The target was the sulfur carrier subunit of molybdopterin synthase from Acidobacteriota, or possibly one domain of it.

Target sequence: MKVKVLFFGATADLTRKRQAEIEITEDAVAANVLEQIFAEFPSLVKHHDKKSLLFSINQEYSSGDEKIKEGDELAIFTAVSGG

Its site combined strand residues, including F8, L54, S56 and F77, with loop residues such as G9, R18, Q59, Y61 and V80, and the helical A10 and D13. The starting design, a 94-residue minibinder, met this surface mainly through two helices.

Starting sequence: SREFLEELGESLAQNIVEELGSYARETGETLEEVAEEVIDRFVEAFGRQPGLIALLKFMASNLEKHYEASTDPVLRELIKHAIKRLKEIIKELQ

Folding the sequences together gives this model.
């Protein structure tokens, strides 16, 4: 299934893209999509700890355990280091 | 919770500043147009967030802190326009 990924802030600079489309397996959760994004865009993990990245799913903040559906939209950005 | 929205707002404000600093110079756009485009992208990404108005207010408050801390005149102007756009959106939602 396909999901849309939007890159914000430093992640847009590191990937040189504002968006991408990712093909994922059925039954994936947000954490699985993030791992695939890191594999496709290794610059994200070269300069950031994976734990320093946050995201929303379909316009709502997510902790990573939500099940992903066809046509879902993920926005990716960085956490404030002090938080 | 309020603490959660404060932390999220702080993170989003930091990301807005980073994007303004990196992508502000698209050909043919004014600084105001760039700032509005950036803000609109971020607001759309969280448009269904519970407590959206509170989140946007936290974002604006943190952008004001970034404005005061910034010494780059171009970035300061971009942040100023971004704050203005956020306040307009907050007013529309009330």
């Amino acid at each position: 299934m396909k999901v849309k990924v939007l890159f914000f802030g430093a992640t847009a600079d590191l990937t040189r893209k504002r968006q991408a489309e990712i093909e994922i397996t059925e039954d994936a959760v947000a954490a699985n999509v993030l791992e695939q994004i890191f594999a496709e865009f290794p610059s994200l993990v070269k300069h950031h700890d994976k734990k320093s990245l946050l995201f929303s799913i379909n316009q709502e903040y997510s902790s990573g355990d939500e099940k992903i559906k066809e046509g879902d939209e993920l926005a990716i950005f960085t956490a404030v280091s002090g938080g | 919770s309020r603490e959660f929205l404060e932390e999220l707002g702080e993170s989003l404000a930091q990301n807005i500043v980073e994007e303004l600093g990196s992508y502000a110079r698209e050909t043919g756009e004014t600084l105001e147009e760039v700032a509005e485009e950036v803000i609109d992208r971020f607001v759309e990404a969280f448009g269904r967030q519970p407590g959206l108005i509170a989140l946007l207010k936290f974002m604006a408050s943190n952008l004001e802190k970034h404005y005061e801390a910034s010494t780059d005149p171009v970035l300061r102007e971009l942040i100023k326009h971004a704050i203005k756009r956020l306040k307009e959106i907050i007013k529309e939602l009330q």

All structures and outcomes were computed, and none was tested experimentally. Each mutant was made from the current lead, the best binder so far, which was initially the starting design.

## Mutant 1: S11→M and R41→T

Binder S11 and R41 hydrogen-bonded to the target backbone at V80 and F7, respectively. Predicted recognition was poorer in the mutant than in the current lead. No reliable pose emerged, but either backbone bond may have been lost.

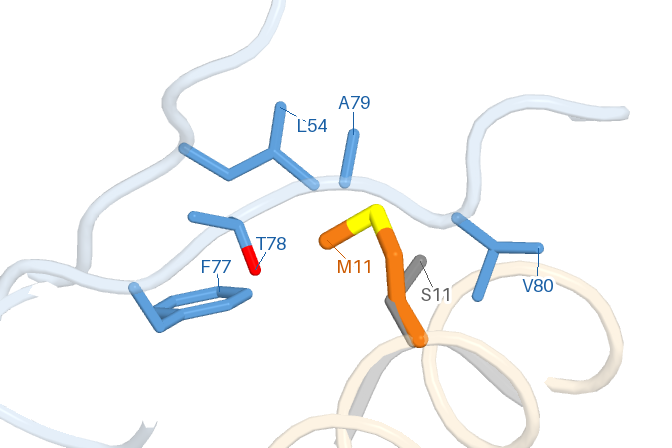
S11→M overlaid on the lead's pose near target V80, with the old side chain gray, the new orange and target residues blue. Only one of the repeated predictions is pictured each time, with dashes for its possible hydrogen bonds; the text counts only contacts that most of the models share.

## Mutant 2: L12→F and F42→I

Binder L12, in helix 1, rested against target F77, and F42, in helix 2, against target F8. Of the two designs, the current lead was the better predicted binder. The mutant's placement was uncertain. Both positions stayed hydrophobic, suggesting that shape mattered.

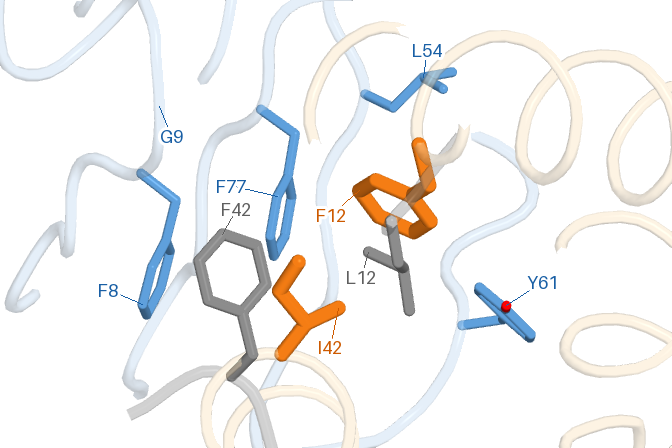
L12→F and F42→I beside target F8 and F77.

## Mutant 3: E18→Q and R41→M

Binder E18 touched target G9 and hydrogen-bonded to the A10 backbone, while R41 lay along target F8 and R18. The mutations were predicted to impair binding. New contacts were unresolved, though methionine could not reproduce arginine's side-chain hydrogen bonding.

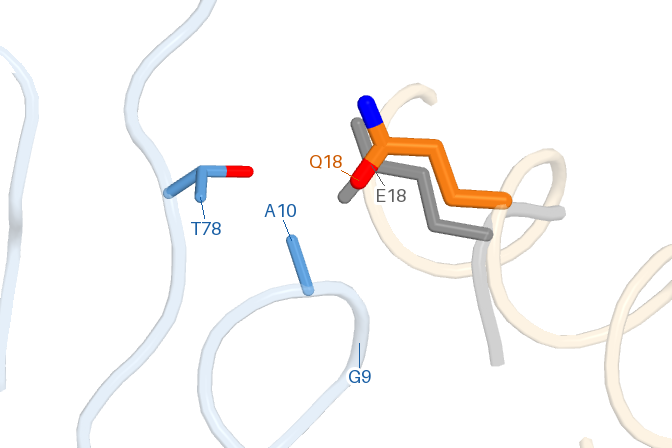
E18→Q beside target G9, A10 and T78.

## Mutant 4: E10→M and R41→W

Binder E10 leaned on target V80, and R41 bonded to the target's F7 backbone. Modelled recognition fell below that of the current lead. No dependable pose resulted, although rigid tryptophan may have fitted poorly where flexible arginine had reached.

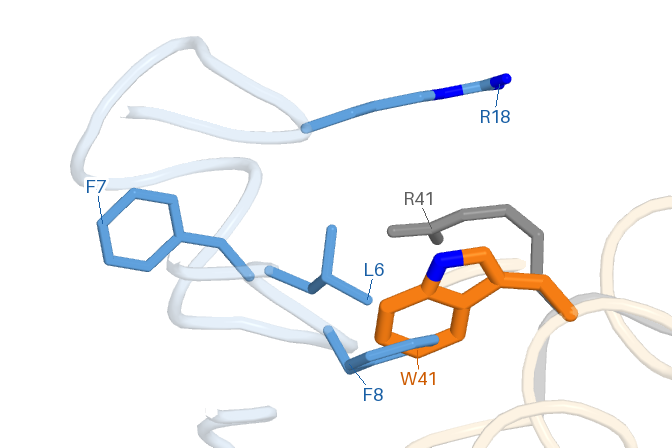
R41→W superimposed on the lead's pose near target F7, F8 and R18.

## Mutant 5: L8→S and R48→I

Binder L8 contacted target Y61 and F77, while loop residue R48 met target Q59. The computed comparison favored the current lead. The mutant could not be placed reliably, but small, polar serine plausibly left the aromatic rings less covered.

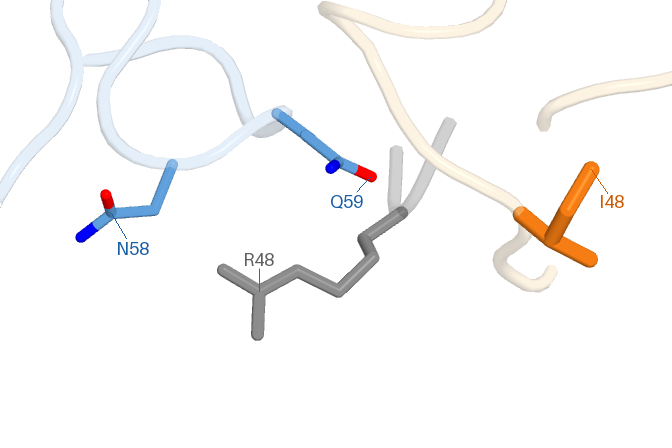
R48→I laid onto the lead's pose near target N58 and Q59.

## Mutant 6: Q14→V and S22→Y

In binder helix 1, Q14 lay against target V80 and S22 grazed target D13. This pair was expected to weaken binding. With no trustworthy pose, contacts offered no explanation, although valine generally suits helices less well than glutamine.

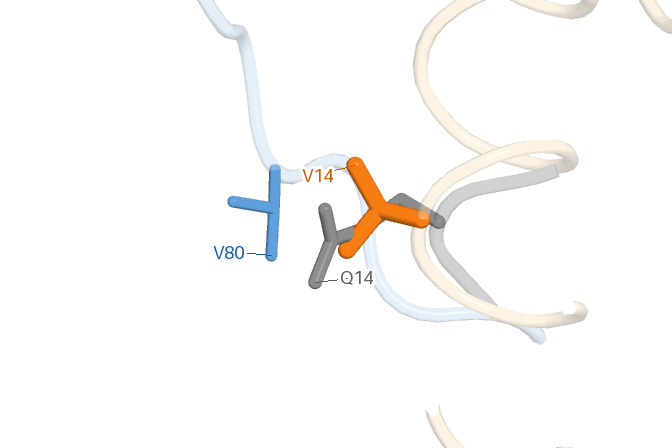
Q14→V beside target V80.

## Mutant 7: R41→E and F42→Y

Binder R41 and F42 both touched target F8, with R41 also near the positive charge of target R18. Predicted recognition was poorer than in the current lead. The pose was uncertain, and any benefit from reversing the charge apparently failed to offset the other changes.

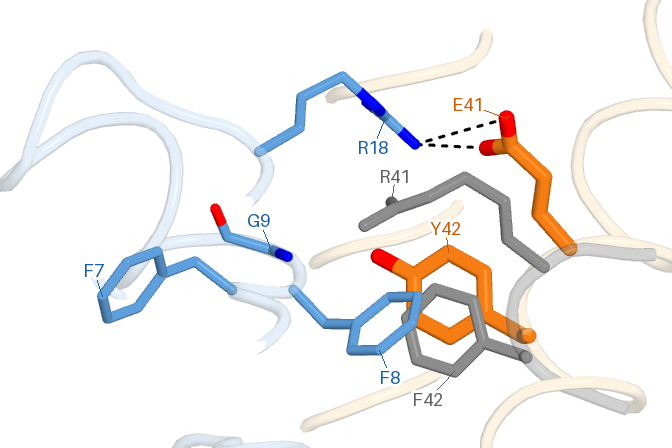
R41→E and F42→Y near target F7, F8 and R18.

## Mutant 8: N15→E and F46→S

Binder N15 hydrogen-bonded to both the backbone and side chain of target T78, and F46 covered target S56 and F77. Of the two, the current lead was predicted to bind better. The mutant's contacts were unresolved, but it gave up an amide donor and an aromatic ring, either a plausible cost.

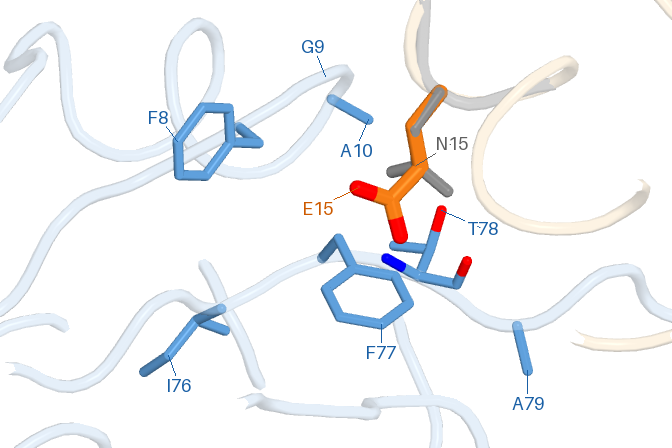
N15→E overlaid on the lead's pose near target G9, F77 and T78.

## Mutant 9: L8→D and R48→G

Binder L8 sat against target Y61 and F77, and R48 against target Q59. In the model, these mutations impaired binding. No convincing pose emerged. Aspartate may have been costly to bury, and glycine may have loosened the loop.

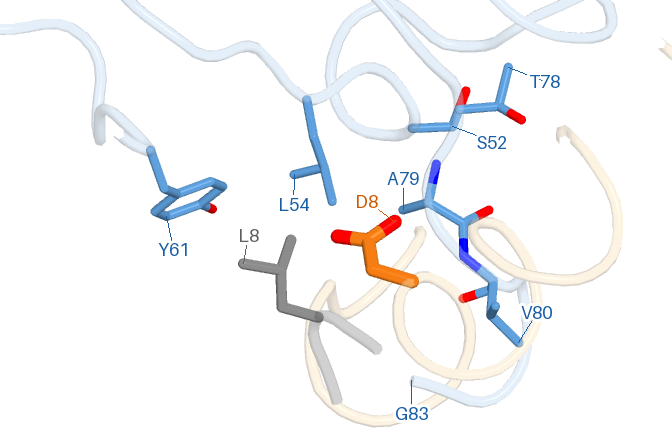
L8→D superimposed on the lead's pose near target L54 and Y61.

## Mutant 10: F42→H and G47→R

Binder F42 rested on target F8, while loop residue G47 only brushed target Q59. Predicted recognition was greatly improved, and this mutant became the current lead.

H42 touched both target F8 and F77, and R47 lay against target Q59 with a backbone-to-backbone hydrogen bond. Binder L8 shifted from target F77 to L54. A compact ring spanning two aromatics and a better anchored loop could each have helped, but their effects were not separated.

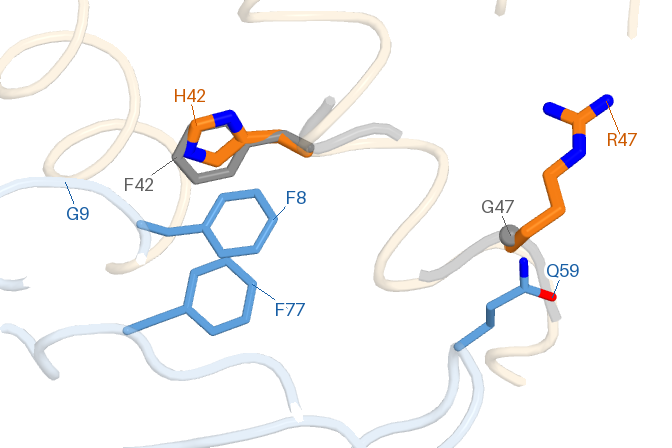
F42→H and G47→R with target F8, Q59 and F77.

## Mutant 11: R41→W and Q49→I

In the new lead, binder R41 hydrogen-bonded to the target backbone at F7 and R18, and Q49 did so at Q59 and Y61. The current lead was by far the better predicted binder. The mutant lacked a reliable pose, perhaps because two polar anchors were disturbed together.

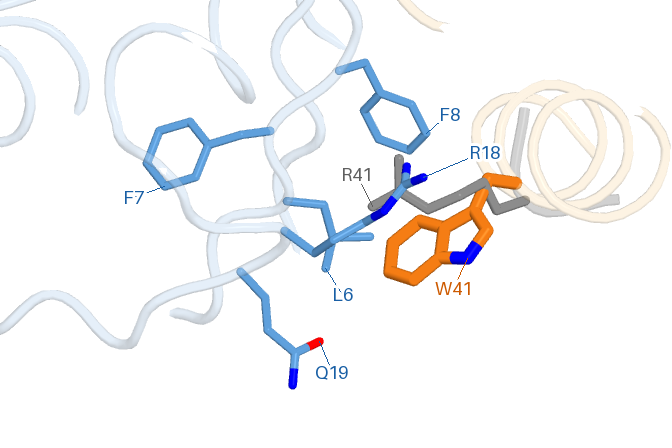
R41→W beside target F7, F8 and R18.

## Mutant 12: E18→D and R41→V

Binder E18 bonded to the target backbone at A10, and R41 at F7 and R18. These mutations were predicted to impair binding. D18 only skimmed target G9, A10 and T78, and V41 kept just the contact with target F8. Binder A45 gained contact with target F77, but the shorter side chains apparently could not reach their former hydrogen-bond partners.

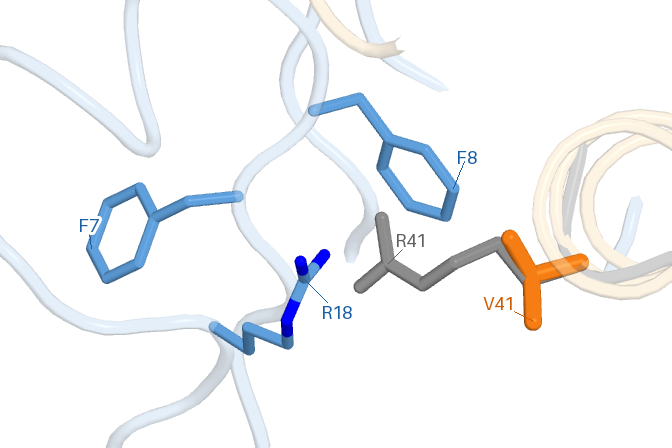
R41→V beside target F7, F8 and R18.

## Mutant 13: R48→W and P50→K

In the binder loop, R48 touched target Q59 and paired with its backbone, while P50 met target E60. Modelled recognition was far poorer than in the current lead. The pose was unresolved, but adding bulk or removing proline's constraint may have upset the loop's alignment.

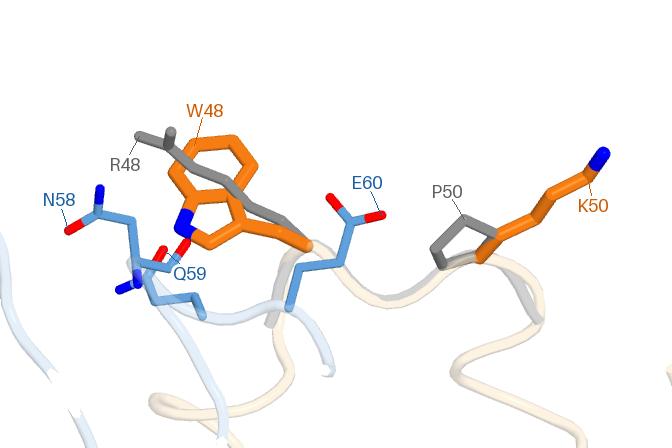
R48→W and P50→K laid onto the lead's pose near target Q59 and E60.

## Mutant 14: F4→M and R41→K

Binder F4 contacted target Y61, and R41 bonded to the target's F7 and R18 backbone. The prediction strongly favored the current lead. M4 still touched target Y61, but K41 touched only target F8, and binder E18 lost its packing against target G9. Lysine preserved the charge without the bonds, hinting that arginine's geometry mattered, though M4 may also have contributed.

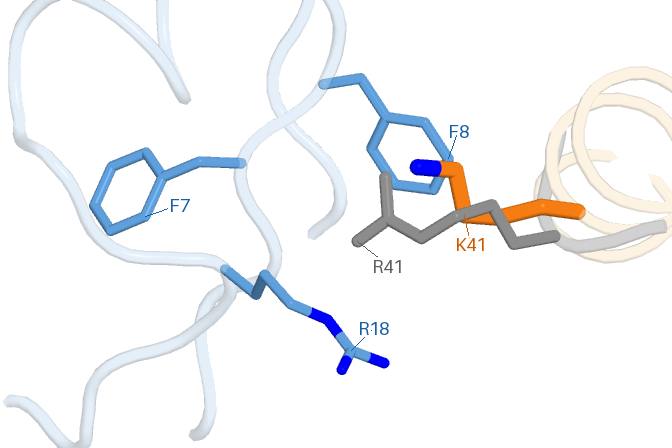
R41→K beside target F7, F8 and R18.

## Mutant 15: E7→F and E18→T

In binder helix 1, E7 had no steady target contact, while E18 touched target G9 and bonded to the A10 backbone. The pair was predicted to improve binding, and both mutations were carried forward.

Binder F7 nestled against target L54, A79 and V80, and T18 touched target G9 and A10 without the hydrogen bond. Binder A45 gained target F77, while L8 lost target L54. The new hydrophobic packing was a likely contributor, although neither mutation was tried alone.

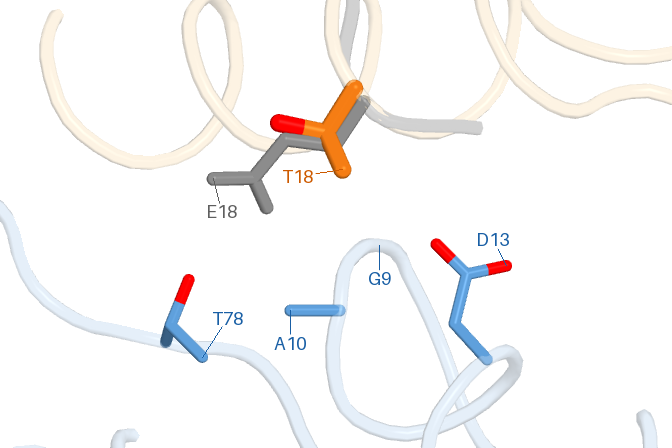
E18→T beside target G9, A10 and D13.

## Mutant 16: N15→E and F46→M

Binder N15 hydrogen-bonded to target T78, and F46 now contacted target S56, Y61 and F77. Predicted recognition fell far below that of the current lead. No reliable pose emerged. Position 46 stayed hydrophobic this time, casting suspicion on glutamate, though the missing ring could also have mattered.

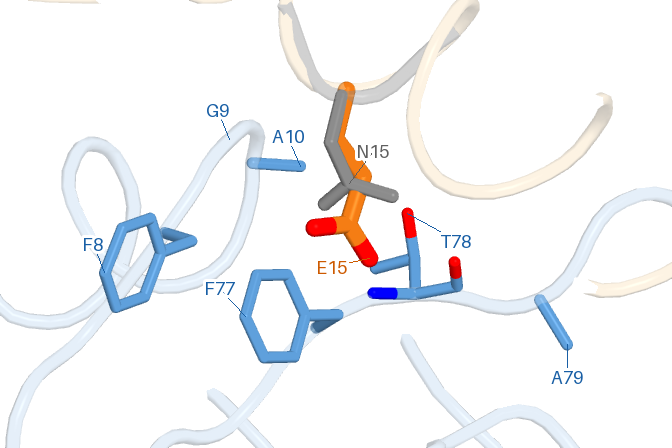
N15→E overlaid on the lead's pose near target F77 and T78.

## Mutant 17: F46→N and R47→A

Binder F46 lay among target S56, Y61 and F77, and R47 engaged target Q59. Of the two, the current lead was much the better predicted binder. The mutant's placement was uncertain, but both smaller residues probably sacrificed packing.

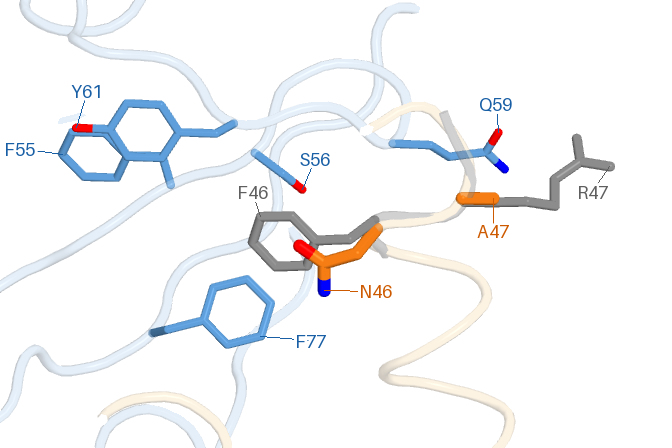
F46→N and R47→A superimposed on the lead's pose near target S56, Q59, Y61 and F77.

## The best design and what the predictions favored

Mutant 15 ranked highest overall. It carried E7→F, E18→T, F42→H and G47→R, and was predicted to bind far better than the starting design, with a confidently modelled interface.

Final sequence: SREFLEFLGESLAQNIVTELGSYARETGETLEEVAEEVIDRHVEAFRRQPGLIALLKFMASNLEKHYEASTDPVLRELIKHAIKRLKEIIKELQ

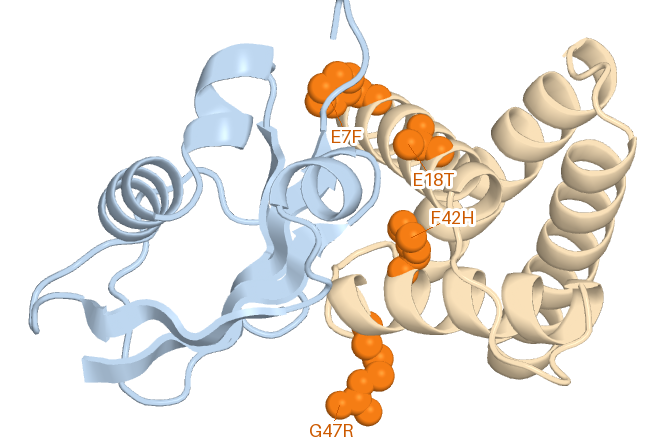
The final complex, with the target pale blue, the binder pale orange and side chains differing from the start as orange spheres.

Because mutations came in pairs, preferences at single positions remained inferences. The predictions favored covering the target's hydrophobic surface: binder F4 on target Y61, binder F7 on target L54, A79 and V80, binder L12 and F46 on target F77, and binder H42 and A45 across target F8 and F77. At binder position 18, compact threonine was accommodated beside target G9 and A10.

They also favored hydrogen bonds to the target backbone, from binder S11 to V80, N15 to T78 and R41 to F7, and from the main chain of binder residues 47 to 49 to target Q59.

Every mutant replacing binder R41 was predicted to bind worse, despite that arginine's proximity to target R18. The predictions likewise argued against glutamate at binder position 15, small polar residues at 8, losing the ring at 46, and replacing R48 or its neighbors in the final loop.